User: The target is the C2 domain of human synaptotagmin-11.

Target sequence: SRGELQVSLSYQPVAQRMTVVVLKARHLPKMDITGLSGNPYVKVNVYYGRKRIAKKKTHVKKCTLNPIFNESFIYDIPTDLLPDISIEFLVIDFDRTTKNEVVGRLILGAHSVTASGAEHWREVCESPRKPVAKWH

Starting binder: MSEEDKKLMKQFLDLYFKYVKDKKDLEELLEIIENEPKLSRIAKFIFKMLASSLFEWRAKGAKITPEQYLSDNDEDDDKNVFYDQ

In silico complex, binder last:
Amino acid sequence: SRGELQVSLSYQPVAQRMTVVVLKARHLPKMDITGLSGNPYVKVNVYYGRKRIAKKKTHVKKCTLNPIFNESFIYDIPTDLLPDISIEFLVIDFDRTTKNEVVGRLILGAHSVTASGAEHWREVCESPRKPVAKWH
Amino acid sequence: MSEEDKKLMKQFLDLYFKYVKDKKDLEELLEIIENEPKLSRIAKFIFKMLASSLFEWRAKGAKITPEQYLSDNDEDDDKNVFYDQ
């Protein structure tokens, strides 16, 4: 089990603006044998087709497996291009001395590998101006 | 993207590196991209997204070049970590 991540998306068609909020995560796994709390952050990648066109990060939340982020990311995306957009969230355990480790991954988009990711995206695109928040 | 789009992308990224210091500079760059008749509509979208995304990263204190930011090499990316203030 990799824990859960809560994100909220809202699309404003007049402004052609997508607001993505990384809200919080819970039940993140411990990534080492000592059992110490992780230091999670979330990378947010936006793709047009297969091309990454934006990458952003939350701040690191120290010493927690249930981080609260509440960080917003704004993207100006023409409405007709939404079917070709994917947004990837990578939950990462930061380590100052060794490589960071990806503990979870979520993709939202019409072509997401998961049904829940595709459905969340569909609901966002079909419910303009309404924030749609879901745990994944 | 066409080959002409790729050449113009490099020119706009070079402009970004030289001139964009604050939000007003970014807004001017975005307007230049939007009004460039040699760029396809898709290229305009992609360039504006990349420029805006890089600006936010640098505003949060990342010391990274546009080339490093646009690279798929995650090692440099993974070490630009933003702690709570």
């Amino acid at each position: 089990s990799r824990g859960e991540l809560q994100v909220s998306l809202s699309y404003q068609p007049v402004a052609q603006r997508m607001t993505v909020v990384v809200l919080k995560a819970r039940h993140l796994p411990k990534m080492d044998i000592t059992g110490l709390s992780g230091n999670p952050y979330v990378k947010v990648n936006v793709y047009y087709g297969r091309k990454r066109i934006a990458k952003k990060k939350t701040h690191v939340k120290k010493c927690t497996l249930n981080p609260i982020f509440n960080e917003s990311f704004i993207y100006d995306i023409p409405t007709d291009l939404l079917p070709d957009i994917s947004i990837e969230f990578l939950v990462i355990d930061f380590d100052r001395t060794t490589k960071n480790e990806v503990v979870g991954r979520l993709i939202l988009g019409a072509h997401s590998v998961t049904a829940s990711g595709a459905e969340h995206w569909r609901e966002v695109c079909e419910s303009p101006r309404k924030p749609v928040a879901k745990w994944h | 993207m066409s080959e002409e789009d790729k050449k113009l992308m490099k020119q706009f990224l070079d402009l970004y590196f030289k001139y964009v210091k604050d939000k007003k500079d970014l807004e001017e760059l975005l307007e230049i991209i939007e009004n460039e008749p040699k760029l396809s509509r898709i290229a305009k979208f992609i360039f504006k997204m990349l420029a805006s995304s890089l600006f936010e990263w640098r505003a949060k204190g990342a010391k990274i070049t546009p080339e490093q930011y646009l690279s798929d090499n995650d090692e440099d990316d993974d070490k630009n970590v933003f702690y709570d203030q």

All structures here are modeled, so every effect on binding is a prediction rather than a measurement.

The first trial is Arg41Glu/Tyr69His/Asp84His. Binder Arg41 forms a salt bridge with target Asp80, Tyr69 contacts target Lys55, and Asp84 grazes target His59 and Val60. What happens?

Reply: Computed binding goes down sharply, and the starting binder remains the reference. The variant cannot be placed reliably, so its contacts are unknown, though Glu41 might repel target Asp80.

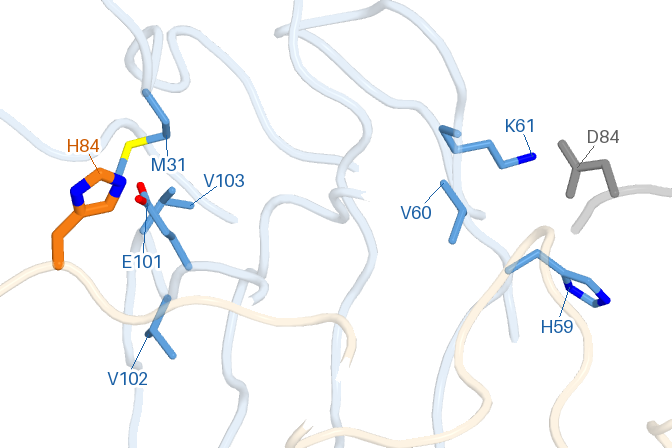
Asp84His overlaid on the earlier pose near target His59, Val60 and Lys61, with the old side chain gray, the new orange and target residues blue. Here and below, any dashes link polar atoms that lie close in one sampled model; a bond that most other predictions lack is treated as absent in the text.

User: What about Leu50Gln/Trp57Phe/Asn73Asp? Leu50 touches target Ile53, Trp57 lies against target Lys55 and Lys57, and Asn73 has no steady partner.

Reply: This ranks higher and becomes the reference. Gln50 adds a backbone hydrogen bond to target Ile53. Phe57 loses tryptophan's hydrogen bond but rests along target Lys55, Lys56 and Lys57, while binder Asp74 gains a salt bridge to Lys55. The binder may sit better overall, though no swap is isolated.

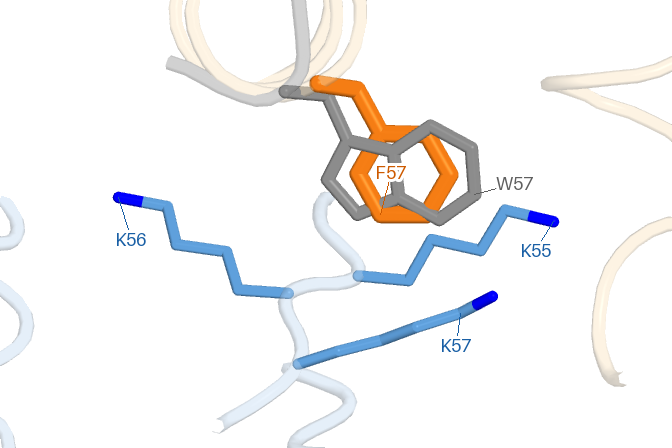
Trp57Phe beside target Lys55, Lys56 and Lys57.

User: And Ile64Trp/Ser71Asp/Asp74Tyr? Ile64 brushes target Lys55, Ser71 hydrogen-bonds to target Arg52, and Asp74 pairs with target Lys43, Arg52 and Lys55.

Reply: It is predicted to be deleterious. Trp64 leans on target Lys55, but Asp71 loses the hydrogen bond and Tyr74 finds no partner. The added packing probably cannot replace the salt bridges.

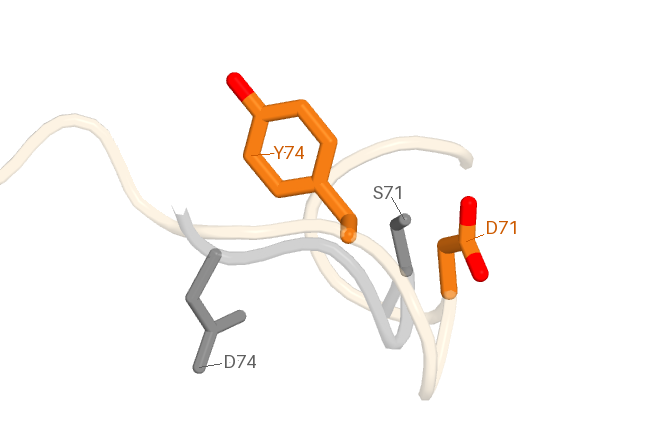
Asp74Tyr and Ser71Asp, with the old binder overlaid on the new pose.

User: How does Phe57Leu/Tyr69Leu/Phe82Tyr fare? Phe57 spans target Lys55 to Lys57, Tyr69 contacts target Lys55, and Phe82 meets target Lys57, His59 and Val60.

Reply: It ranks lower. Tyr82 keeps those contacts, but Leu57 reaches only target Lys55, and Leu69 shifts to target Arg52. Aromatic rings likely cover the lysines' hydrocarbon stems better.

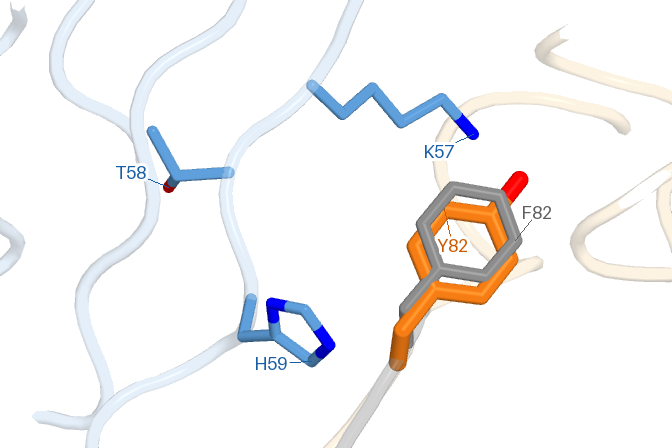
Phe82Tyr beside target Lys57, Thr58 and His59.

User: Consider Phe17Met/Glu31Lys/Tyr69Phe. Of these, only Tyr69, in helix 4, engages the target, at Lys55.

Reply: Computed binding goes up, and all three swaps carry forward. Phe69 still rests on target Lys55 and hydrogen-bonds through its backbone, so the hydroxyl seems dispensable. Met17 and Lys31 make no lasting contact, leaving the gain unexplained.

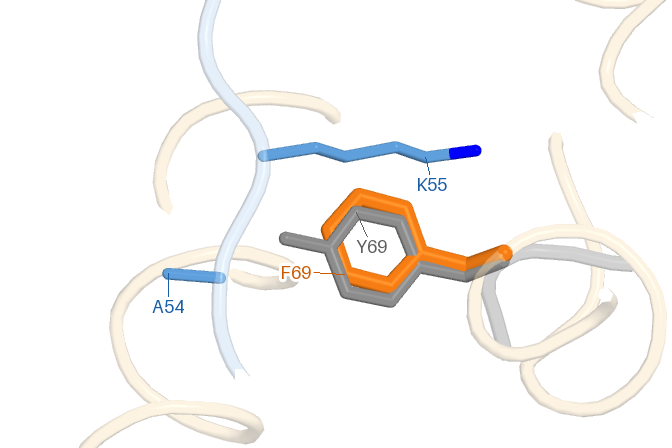
Tyr69Phe beside target Ala54 and Lys55.

User: What of Ile46Met/Asp78Glu/Asp84Thr? Ile46 touches target Lys51 and Ile53, Asp78 bonds with target Tyr41, Lys43 and Asn100, and Asp84 meets target His59 and Lys61.

Reply: This is expected to reduce affinity greatly. Met46 keeps its partners, but Glu78 loses target Tyr41, and Thr84 trades a salt bridge with target Lys61 for a hydrogen bond. The longer acid or the missing charge may unsettle the binder's tail.

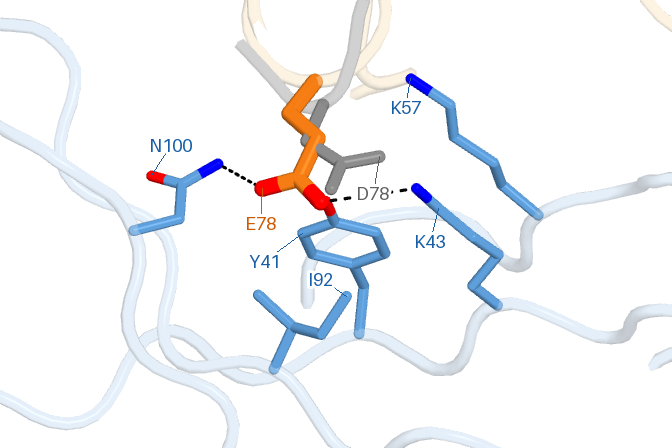
Asp78Glu among target Tyr41, Lys43 and Asn100.

User: And Lys21Phe/Leu29Val/Asp76Tyr, where none of the original residues consistently touches the target?

Reply: The variant ranks lower. The new residues also stay clear of the target, so contacts offer no explanation.

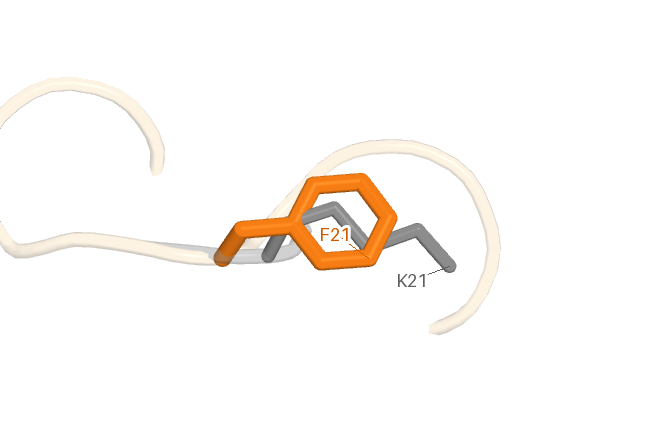
Lys21Phe, with no target residue close enough to draw.

User: What does Met49Tyr/Phe69Tyr/Phe82Tyr do? Met49, in helix 3, nestles against target Val46, Ile53 and Tyr75. Phe69 rests on target Lys55, and Phe82 on target Lys57 and His59.

Reply: Computed binding goes down steeply. Tyr49 loses target Val46 and bonds to the backbone of target Asp76, Tyr69 moves to target Lys51, and Tyr82 leaves target Lys57. A rigid ring may fit methionine's hydrophobic patch poorly.

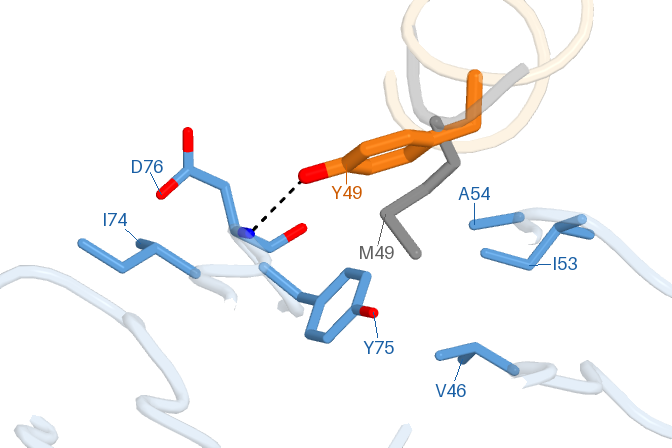
Met49Tyr among target Val46, Ile53, Tyr75 and Asp76.

User: How about Met9Asn/Leu29Val? These residues, in helices 1 and 2, lack steady target contacts.

Reply: The pair is predicted to be beneficial and joins the reference. Asn9 hydrogen-bonds to target Lys51, while binder Phe69 moves its backbone bond to target Arg52 and spreads onto Ile53 and Ala54. Asn9 is the likelier contributor, since Val29 stays off the interface, but neither is tested alone.

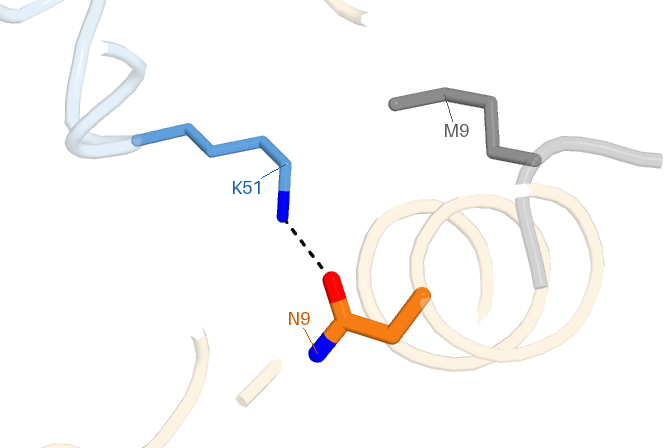
Met9Asn near target Lys51, with the old binder overlaid on the new pose.

User: And Met49Phe/Phe82Arg? Met49 sits against target Val46, Ile53 and Tyr75, and Phe82 against target Lys57 and His59.

Reply: It ranks far lower. Phe49 keeps its partners and adds target Ala54, yet binder Asn9 and Gln50 lose their hydrogen bonds. Arg82 bonds to target His59 but leaves Lys57. Extra bulk at 49 or positive charge near the target's lysines could be responsible.

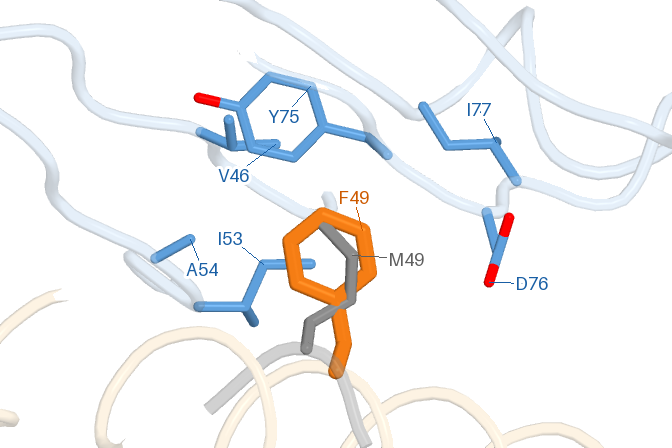
Met49Phe among target Val46, Ile53, Ala54 and Tyr75.

User: What follows from Gln50Tyr/Glu56Asp? Gln50 contacts target Ile53, and Glu56 forms a salt bridge with target Lys56.

Reply: The change is predicted to be neutral, so the reference stays. Asp56 loses the salt bridge, but new hydrogen bonds may compensate, from Tyr50 to target Lys51 and from binder Ser52 to target Lys56.

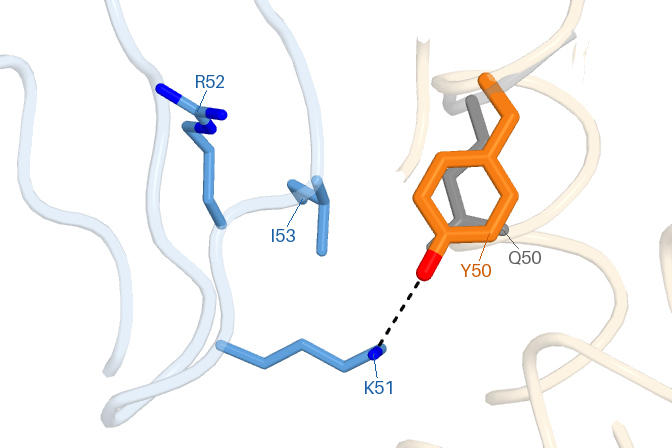
Gln50Tyr beside target Lys51, Arg52 and Ile53.

User: And Asp5Ser/Asp73Asn/Asp84Glu? Asp5 skims target Lys51, Asp73 has no regular partner, and Asp84 meets target His59 and Lys61.

Reply: It ranks about level and is not kept. Ser5 hydrogen-bonds to target Lys51, and Glu84 preserves the salt bridge with target Lys61. Binder Phe69 loses some contacts, perhaps cancelling any gain.

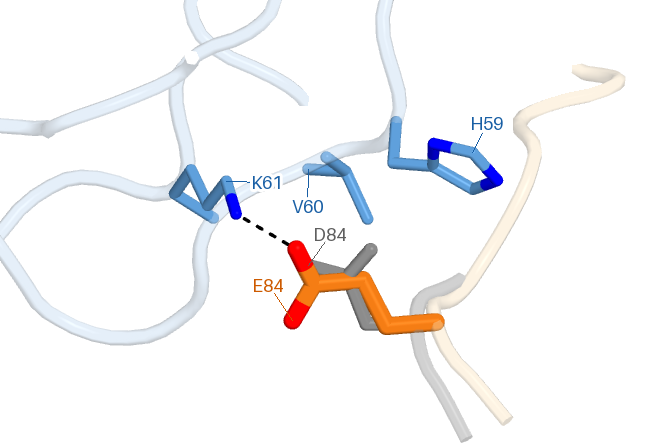
Asp84Glu beside target His59, Val60 and Lys61.

User: Take Met49Val/Tyr83Asp. Met49 covers target Val46, Ile53 and Tyr75, while Tyr83 lies on target Val60 and Lys62.

Reply: This is predicted to be strongly deleterious. Val49 reaches only target Ile53, and Asp83 hardly makes contact. Both smaller side chains probably give up useful hydrophobic packing.

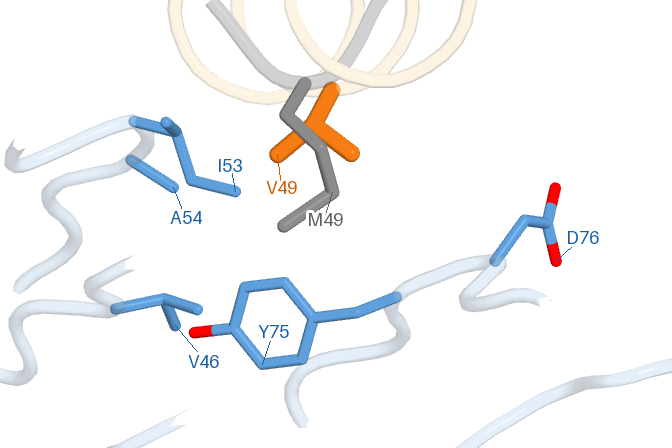
Met49Val near target Val46, Ile53 and Tyr75.

User: What about Glu56Arg/Ser71Asp? Glu56 pairs with target Lys56, and Ser71 now only grazes target Arg52.

Reply: Computed binding goes down substantially. Arg56 reaches target Ser72 and Phe73, and Asp71 bonds to target Arg52, but the salt bridge disappears, as do hydrogen bonds from binder Asn9 and Phe69. Losing that bridge is tolerated in the Asp56 variant, so repulsion or a shifted pose is the likelier cause.

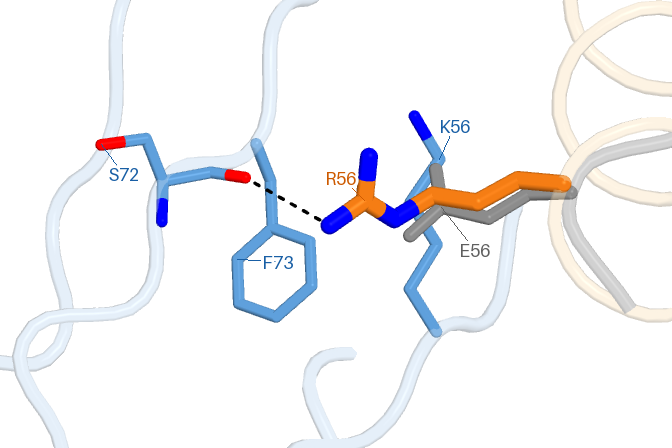
Glu56Arg beside target Lys56, Ser72 and Phe73.

User: How does Phe69Thr/Asp74Phe/Asp78Lys compare? Phe69 runs along target Arg52 to Lys55, and both helix 5 aspartates pair with target Lys43, among other partners.

Reply: It ranks much lower. Thr69 and Phe74 scarcely reach the target, and Lys78 turns to target Thr98 and Lys99. Removing acids from this basic surface probably hurts, along with losing the ring at 69.

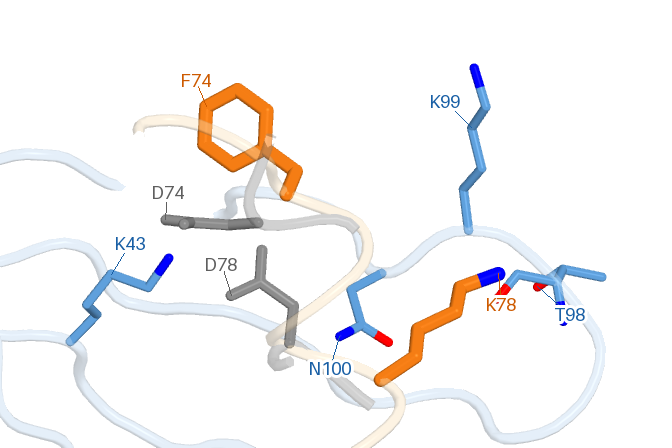
Asp78Lys and Asp74Phe near target Lys43, Thr98 and Lys99, with the old binder overlaid on the new pose.

User: And Asp5Gln/Asp78Leu/Lys79His? Asp5 brushes target Lys51, Asp78 pairs with target Lys43, and Lys79 hydrogen-bonds to target Asp95, Thr98 and Asn100.

Reply: These are expected to reduce affinity markedly. Gln5 has no partner, Leu78 keeps only backbone bonds, and His79 just skims the target loop. The likely costs are aspartate's charge and lysine's reach.

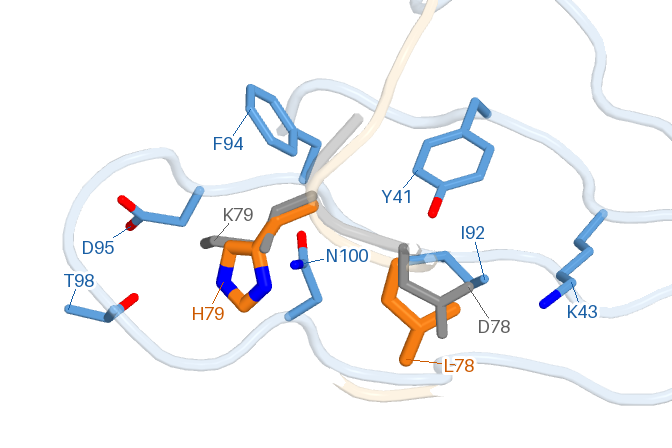
Asp78Leu and Lys79His near target Lys43, Asp95, Thr98 and Asn100.

User: What happens with Phe69Leu/Lys79Tyr? Phe69 lies along target Arg52 to Lys55, and Lys79 holds the target loop around Thr98.

Reply: Computed binding goes down. Leu69 retains only target Lys55, Tyr79 lets go of the loop, and binder Asp78 loses its backbone bonds, suggesting that helix 5 loosens.

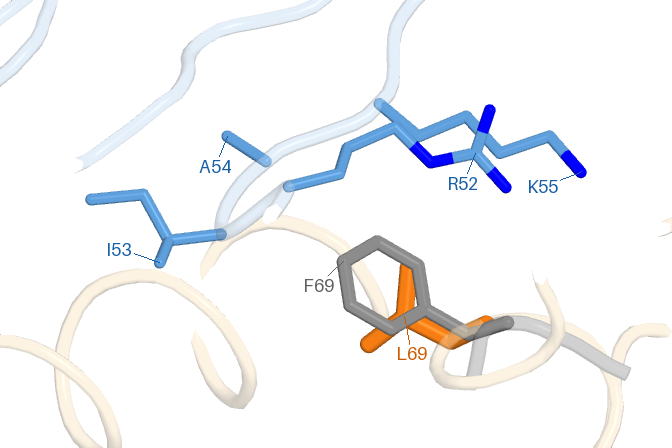
Phe69Leu beside target Arg52, Ile53, Ala54 and Lys55.

User: And Phe69Met/Asp74Tyr/Lys79Trp? Phe69 and Lys79 start with those same contacts, and Asp74 bridges target Lys43, Arg52 and Lys55.

Reply: The set is predicted to be highly deleterious. Met69 touches only target Lys55, and Trp79 disengages. Tyr74 finds target Glu88 and Leu90, apparently a poor exchange for the salt bridges.

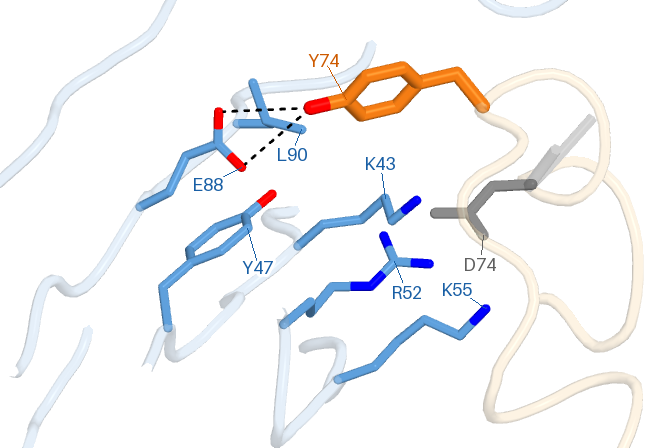
Asp74Tyr among target Lys43, Arg52, Lys55, Glu88 and Leu90.

User: What of Leu8Gly/Phe45His/Ser53Asn? Leu8 touches target Lys51, Phe45 sits among target Tyr48, Ile53, Ile77, Pro78, Leu81 and Ile85, and Ser53 meets target Ala54 and Lys55.

Reply: It ranks far lower. Gly8 loses its contact, Asn53 keeps its partners, and His45 meets only target Asp76 and Pro78. Polar histidine probably suits the hydrophobic pocket poorly, and glycine may also weaken helix 1.

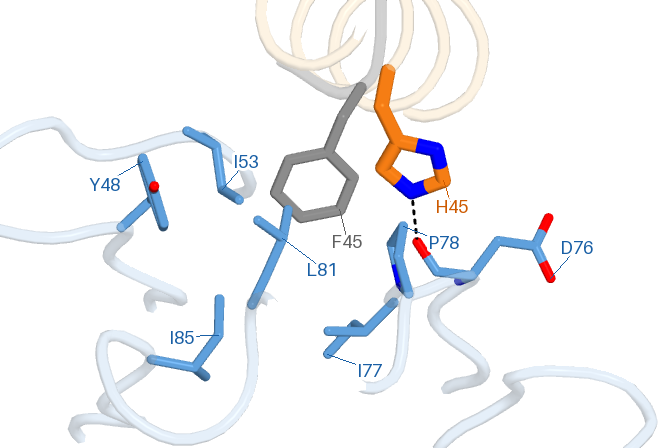
Phe45His near target Tyr48, Ile53, Asp76, Pro78 and Leu81.

User: Which design is best overall, and what does this target want?

Reply: The reference from trial 9 ranks far higher than the start and carries Met9Asn/Phe17Met/Leu29Val/Glu31Lys/Leu50Gln/Trp57Phe/Tyr69Phe/Asn73Asp.

Its sequence: MSEEDKKLNKQFLDLYMKYVKDKKDLEEVLKIIENEPKLSRIAKFIFKMQASSLFEFRAKGAKITPEQFLSDDDEDDDKNVFYDQ

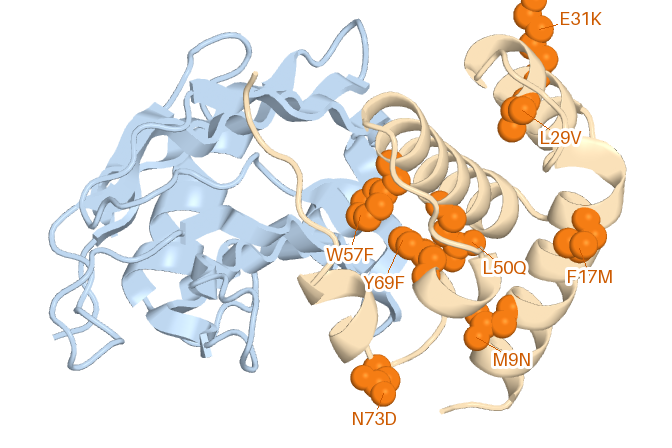
The final complex, with the target pale blue, the binder pale orange and changed side chains as orange spheres.

The predictions favor a hydrophobic face on binder helix 3, with Ile42, Phe45, Ile46 and flexible Met49 covering the target patch around Tyr48, Ile53 and Leu81. They also favor aromatic rings at binder positions 57, 69, 82 and 83, lying along the target's lysine-rich strand and loop.

Among polar contacts, they favor binder Asp74 and Asp78 facing the basic cluster around target Lys43, an acid at 84 for target Lys61, and Lys79 reaching the target loop around Thr98. Binder Asn9 may help by hydrogen-bonding to target Lys51.

They disfavor a polar residue at binder position 45, rings or a short side chain at 49, nonaromatic residues at 69, rings at 74 or 79, and positive charge at 56, 78 or 82. Because the swaps come in groups, each preference remains an inference.